The target is a BrnT family toxin from Actinomycetes: MGYEWAPSLLDKLAGIEAYEVRQVLEEKRPRLPRPAVGGDGVQVLTVWGRTRAGRRLIVVLRPTDNDLDWLIVGAREMTADQAAEYDRWEADRG

The starting binder is a nanobody, numbered sequentially along its chain: QVQLQESGGGLVQPGGSLRLSCAASGRTDGVFAASWFRQAPGKEREFVAVALFTPPKKFYADSVQGRFTVSRDDAKNTVYLQMNSLKPEDTAVYYCAIYRTGGNGEAIEYWGQGTQVTVSA

In silico complex, binder last:
Amino acid sequence: MGYEWAPSLLDKLAGIEAYEVRQVLEEKRPRLPRPAVGGDGVQVLTVWGRTRAGRRLIVVLRPTDNDLDWLIVGAREMTADQAAEYDRWEADRG
Amino acid sequence: QVQLQESGGGLVQPGGSLRLSCAASGRTDGVFAASWFRQAPGKEREFVAVALFTPPKKFYADSVQGRFTVSRDDAKNTVYLQMNSLKPEDTAVYYCAIYRTGGNGEAIEYWGQGTQVTVSA
Repeated sequence: MGYEWAPSLLDKLAGIEAYEVRQVLEEKRPRLPRPAVGGDGVQVLTVWGRTRAGRRLIVVLRPTDNDLDWLIVGAREMTADQAAEYDRWEADRG
Repeated sequence: QVQLQESGGGLVQPGGSLRLSCAASGRTDGVFAASWFRQAPGKEREFVAVALFTPPKKFYADSVQGRFTVSRDDAKNTVYLQMNSLKPEDTAVYYCAIYRTGGNGEAIEYWGQGTQVTVSA
């Protein structure tokens, strides 16, 4: 399974480095993939996770025409409420 | 609103296969995705697979890639997890989730009760 970067996304990642996005997507730490609907109504797959340094990010993926690849279209830090939700999922919630 | 019924779990030897089913009933309009998670005793819940339906696209945990396949029967509102080449570490309760678009464009998650899979010699 591979990832492609949307055109010019790296120029738009305010305060988030490409290596941080890759760290969330690699399977060295718990990942929480969550299907979602983007602001334009398009279906996306979000991946909630931590970087190696512990930073909590949400990476946004869209399908590509290639069955093996996903298109990385966004990344952002979790809000406080999102981080609390993620921490509960990551920890013992039942 | 939406009820999910998982089935197909059981006891199987290493190397064997099982197919899990997740049948959705109730308000199934707007369902756009499904996922499978699992939880073994004493461990946190773990992602297994997710499918987006339009366009079709799948995402798997590395530990199951090439062995597990998620799919949907369009006519039956049922999602499947085909599990091949099963290993003892696949032993867990498997949970299905479905994702429906709400009236405000948000994603609403519904979870099943789980089905036990035990892989043991």

The site spans target strands carrying Pro33, Pro35, Val37, Leu45, Pro63 and Trp70, and a polar loop from Thr64 to Leu68. The binder's Phe32, in CDR1, lies against target Pro35 and Val37, while CDR2 places Leu52, Lys57 and Phe59 around target Trp70.

None of these nanobodies has been made or assayed; every structure and binding effect is computed. Each candidate is compared with the parent sequence, the best design up to that point.

## Candidate 1: positions 32 and 99

F32W with Y99E is predicted to be very harmful. The binder's Trp32 keeps the old phenylalanine's partners, and Glu99 in CDR3 still touches target Pro35, so these contacts explain little. A charge may suit that nonpolar proline poorly, or tryptophan may be too bulky. The parent sequence stays.

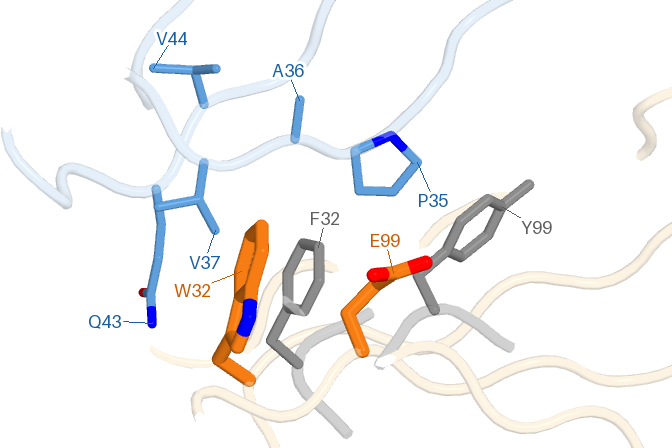
F32W and Y99E near target Pro35, Val37 and Gln43, with old side chains gray, new ones orange and target residues blue. Each close-up shows one of several predicted models, with close polar atoms joined by dashes; the text follows the consensus of the predictions, so the two can differ.

## Candidate 2: positions 57 and 105

K57N with G105N is computed to be favorable. The binder's Asn57 keeps a hydrogen bond to the target's Asp69 backbone, gives up those to Asn66 and Asp67, and now packs against Asp67. In CDR3, where glycine only grazed target Val37, Asn105 rests against it and bonds to the target's Gly39 backbone. Either amide could be responsible, and both enter the parent sequence.

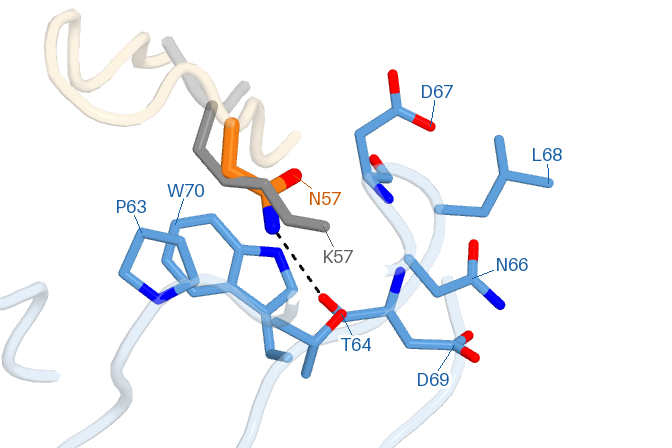
K57N beside target Pro63, Asp67, Asp69 and Trp70.

## Candidate 3: positions 52, 57 and 105

L52Y, N57H and N105M give what is expected to be a much weaker binder. The binder's Tyr52 gains hydrogen bonds to the backbone of target Val44 and Leu45 but leaves Pro63. His57 adds a bond to the target's Asn66 backbone, while Met105 loses the one to Gly39. New hydrogen bonds need not repay the cost of burying polar groups. The edits are dropped.

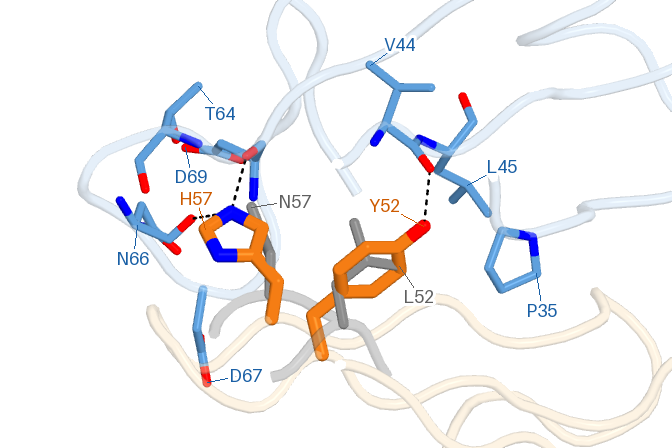
N57H and L52Y with target Val44, Leu45, Asn66 and Asp69.

## Candidate 4: positions 57, 105 and 106

Together, N57T, N105F and E106F are predicted to be harmless, with no clear gain. The binder's Thr57 loses the bond to target Asp69. Meanwhile Phe105 spreads across target Ala36 to Gly38, Val44 and Thr46, and Phe106 reaches Thr46 and Trp48. The aromatic packing in CDR3 may offset the loss in CDR2. The parent sequence is retained.

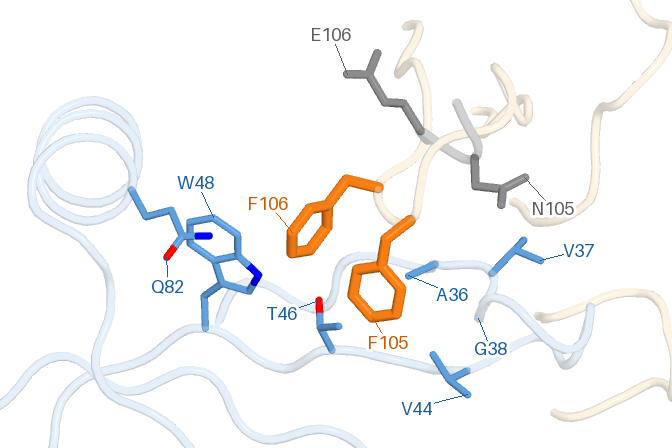
N105F and E106F near target Val37, Thr46 and Trp48, with the old binder laid onto the new pose.

## Candidate 5: positions 57, 103 and 105

The combination of N57K, G103D and N105G is computed to be unfavorable. The binder's Lys57 recovers its original backbone bonds, but Gly105 gives up its hold on target Val37 and Gly39. Asp103 finds no lasting partner. Since this largely undoes candidate 2, it supports the asparagine pair, which stays.

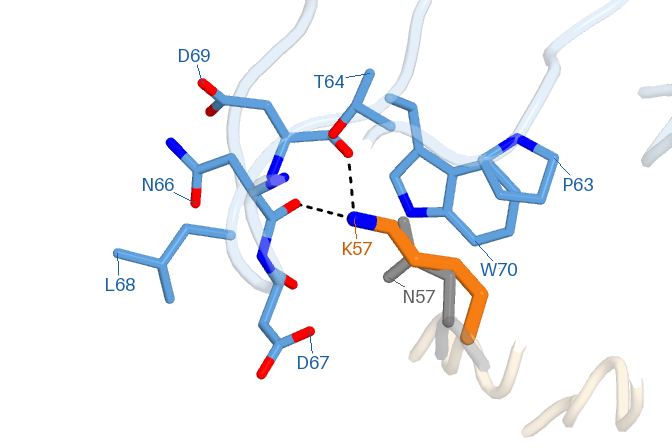
N57K beside target Asn66, Asp67, Asp69 and Trp70.

## Candidate 6: positions 58, 101 and 107

A stronger binder is expected from K58R, T101N and A107V. The binder's Arg58, in CDR2, keeps lysine's backbone hydrogen bond with target Trp70 and adds a hydrogen bond and a salt bridge with Asp67, whose carboxylate suits a guanidinium group. In CDR3, Asn101 and Val107 turn glancing contacts into packing against target Val37 and Ala36, respectively. Credit cannot be divided, and all three join the parent sequence.

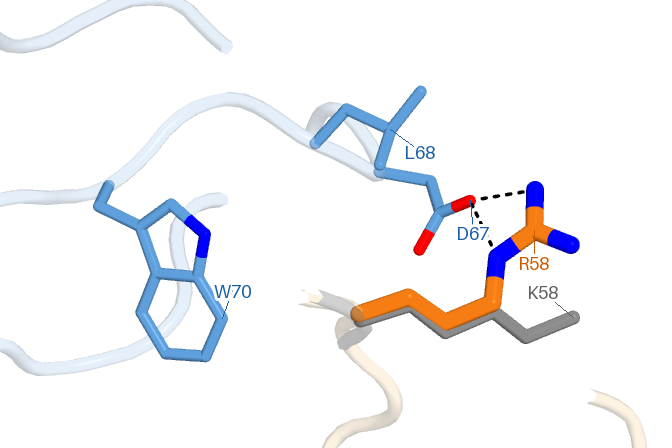
K58R with target Asp67, Leu68 and Trp70.

## Candidate 7: positions 29, 52 and 56

D29E, L52F and P56V are predicted to be helpful. The binder's Phe52 keeps leucine's contacts with target Pro35, Val44, Pro63 and Trp70 and extends to Gln43 and Leu45. A ring without tyrosine's hydroxyl plausibly fills this largely nonpolar patch well. Glu29 makes no stable contact and Val56 only brushes the target loop, although removing proline could alter CDR2's shape. The binder's framework also gains backbone bonds with target Trp89 and Asp92. All three edits are carried forward.

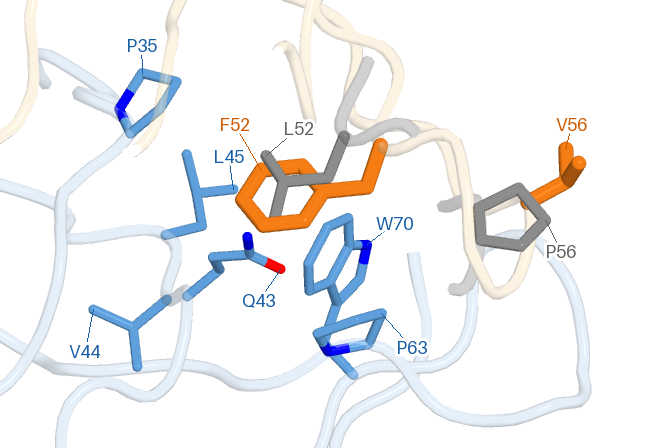
L52F and P56V with target Pro35, Gln43, Leu45, Pro63 and Trp70.

## Candidate 8: positions 57, 58 and 105

N57K, R58K and N105P are computed to be unfavorable. In the current parent sequence, Asn57 bonds to target Trp70 and to the backbone of Thr64, Asn66, Leu68 and Asp69; lysine keeps only the Asn66 and Leu68 bonds. The binder's Lys58 loses the salt bridge with target Asp67, and Pro105 only skims target Gly38 and Gly39. Preserving a positive charge does not necessarily preserve its pairing. Nothing is kept.

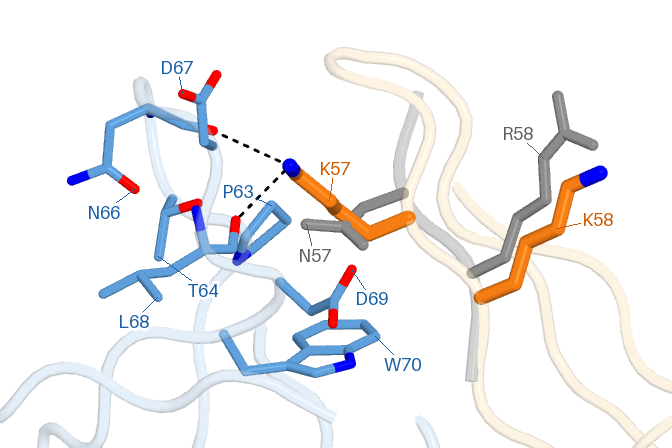
N57K and R58K along target Pro63 to Trp70.

## Candidate 9: positions 32 and 59

The pair F32G and F59D is predicted to be severely harmful, and no reliable complex emerges. In the parent sequence, Phe32 covers target Pro35, Val37 and Gln43, while Phe59 nestles among target Met1, Tyr3, Pro33, Leu45, Leu61 and Trp70. Glycine removes one ring and aspartate offers a charge to the other's hydrophobic pocket, so either could be costly. Both are rejected.

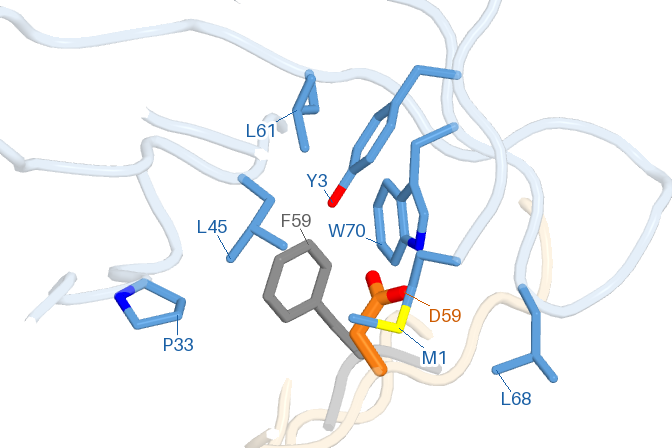
F59D laid onto the earlier design's pose, among target Met1, Tyr3, Leu45 and Trp70.

## Candidate 10: positions 32, 56 and 59

With F32G, V56F and F59K, a far weaker binder is expected, and its placement on the target is uncertain. The binder's Val56 had little contact to lose. Both charges have now fared badly at binder position 59, but always alongside Gly32, so the causes remain entangled. The parent sequence stands.

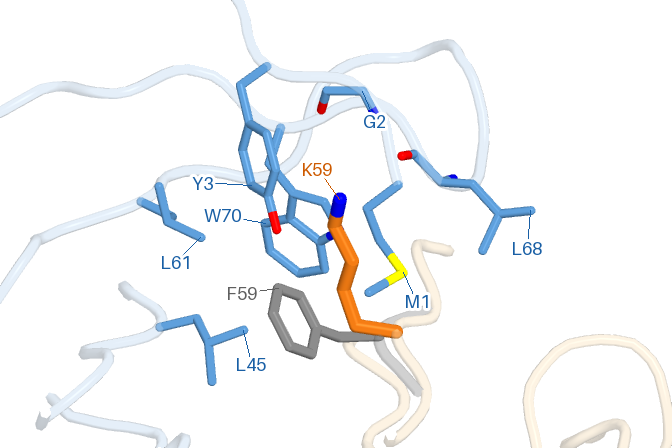
F59K laid onto the earlier design's pose, among target Met1, Tyr3, Leu61 and Trp70.

## Candidate 11: positions 55 and 58

P55Y plus R58W is computed to be strongly unfavorable. The binder's Tyr55 still meets target Pro63 but trades Asp65 for Gln43. Trp58 makes only faint contact, losing arginine's salt bridge and hydrogen bonds. An aromatic ring seems a poor partner for target Asp67, though replacing the proline may also matter. Neither edit is adopted.

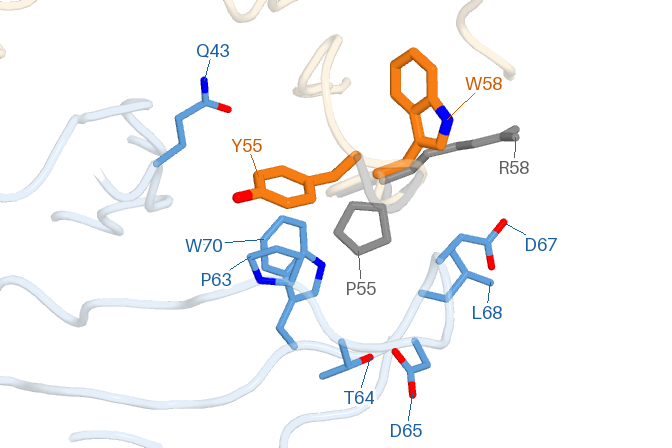
R58W and P55Y with target Gln43, Pro63, Asp65 and Asp67.

## Candidate 12: positions 50, 59 and 99

V50S, F59L and Y99F are predicted to do substantial harm. The binder's Ser50 loses valine's contact with target Leu45, and Leu59 no longer reaches target Tyr3 or Leu61. Phe99 sits against target Pro35 as tyrosine did. The likeliest explanation is an underfilled hydrophobic surface around target Leu45. The parent sequence is unchanged.

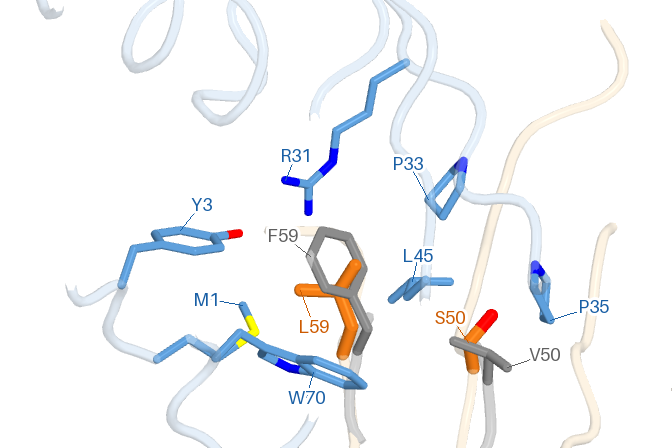
F59L and V50S with target Tyr3, Pro33, Leu45 and Trp70.

## Candidate 13: positions 32 and 105

F32N with N105I is expected to make a much weaker binder. The binder's Asn32 forms a hydrogen bond with target Gln43 but abandons Pro35 and Val37, and Ile105 sits only loosely by target Gly38 and Gly39. The new bond apparently cannot replace the lost packing, and the edits are discarded.

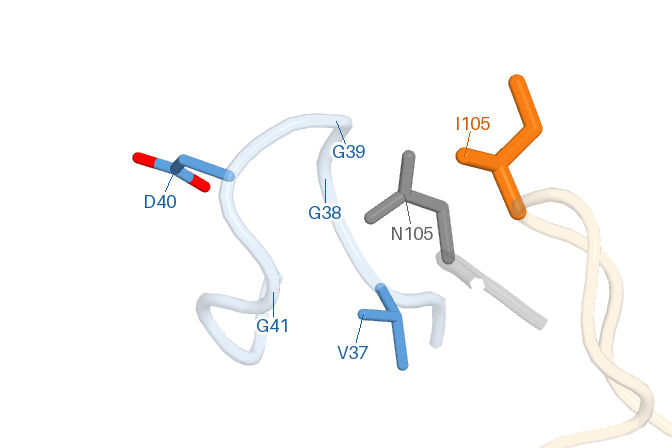
N105I beside target Val37, Gly38 and Gly39.

## Candidate 14: positions 57, 58 and 107

The set N57K, R58K and V107L is predicted to be harmful. The binder's Lys57 bonds to target Thr64 but loses the bonds to Asp69 and Trp70, and Lys58 again lacks the salt bridge with target Asp67. Leu107 adds contact with target Val37. The resemblance to candidate 8 points toward the shared lysines. The parent sequence remains.

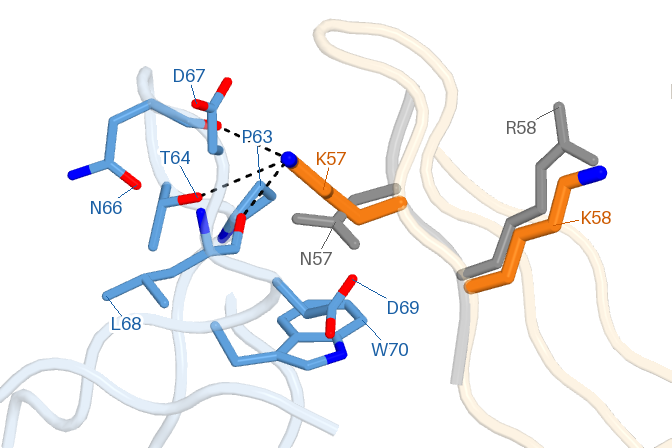
N57K and R58K near target Thr64, Asp67, Asp69 and Trp70.

## Candidate 15: positions 58 and 107

R58T and V107L are computed to be unfavorable. The binder's Thr58 maintains backbone hydrogen bonds with target Asp67 and Trp70 but cannot form the salt bridge, while Leu107 again reaches target Val37. With the binder's Asn57 intact, suspicion falls on losing arginine, although leucine is not cleared. Both edits are set aside.

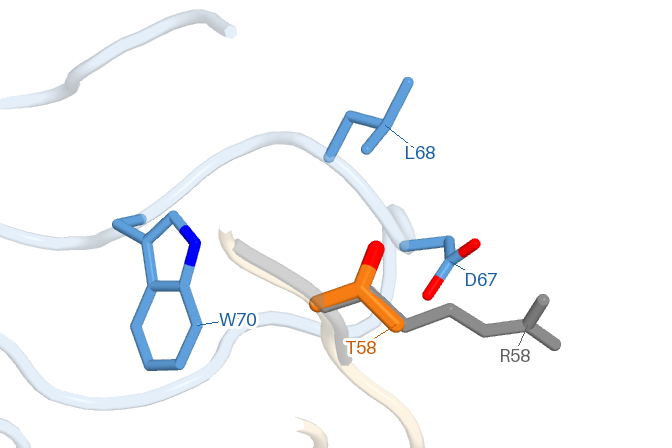
R58T with target Asp67, Leu68 and Trp70.

## Candidate 16: positions 57 and 59

A weaker binder is expected from N57Y with F59M. The binder's Tyr57 touches target Pro63 and Trp70 but forms none of asparagine's hydrogen bonds. Met59 keeps target Met1, Leu45 and Trp70 while losing Tyr3, Pro33 and Leu61, suggesting that a flexible chain fills the pocket less well than a ring. Neither edit is retained.

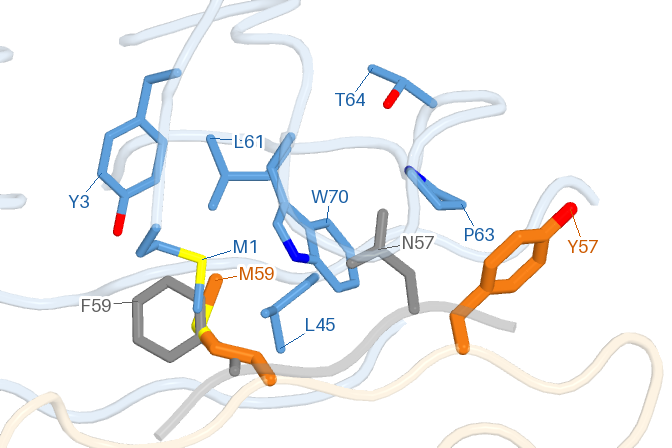
F59M and N57Y with target Tyr3, Leu45, Leu61, Pro63 and Trp70.

## What the target wants

Candidate 7 is the best design overall, with a confidently modelled interface and far better predicted binding than the start. It carries D29E, L52F, P56V, K57N, K58R, T101N, G105N and A107V.

Its sequence is: QVQLQESGGGLVQPGGSLRLSCAASGRTEGVFAASWFRQAPGKEREFVAVAFFTPVNRFYADSVQGRFTVSRDDAKNTVYLQMNSLKPEDTAVYYCAIYRNGGNNEVIEYWGQGTQVTVSA

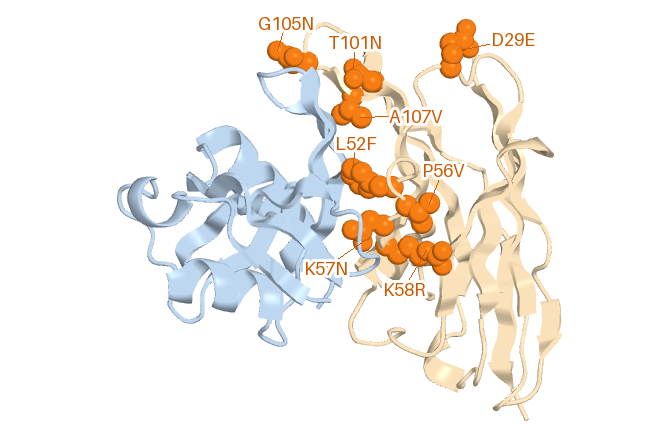
The final complex, with the target pale blue, the binder pale orange and side chains that differ from the start as orange spheres.

Because the edits came in groups, individual preferences are inferences. The predictions favor phenylalanine at binder positions 32, 52 and 59, covering the nonpolar surface formed by target Pro35, Val37, Leu45 and Trp70, with support from the binder's Val50 and Tyr99. At the target's polar loop, they favor Asn57 for backbone hydrogen bonds and Arg58 for the salt bridge with Asp67. In CDR3, the binder's Asn101, Asn105 and Val107 line target Ala36 to Gly39, and aromatic residues at 105 and 106 appear tolerable.

The predictions argue against shrinking or charging binder positions 32 and 59, returning lysine to 57 and 58, and trading hydrophobic packing for an isolated hydrogen bond. Larger rings also warrant caution, since tryptophan at 32 or 58 and tyrosine at 52 or 55 appear only in candidates predicted to be much weaker.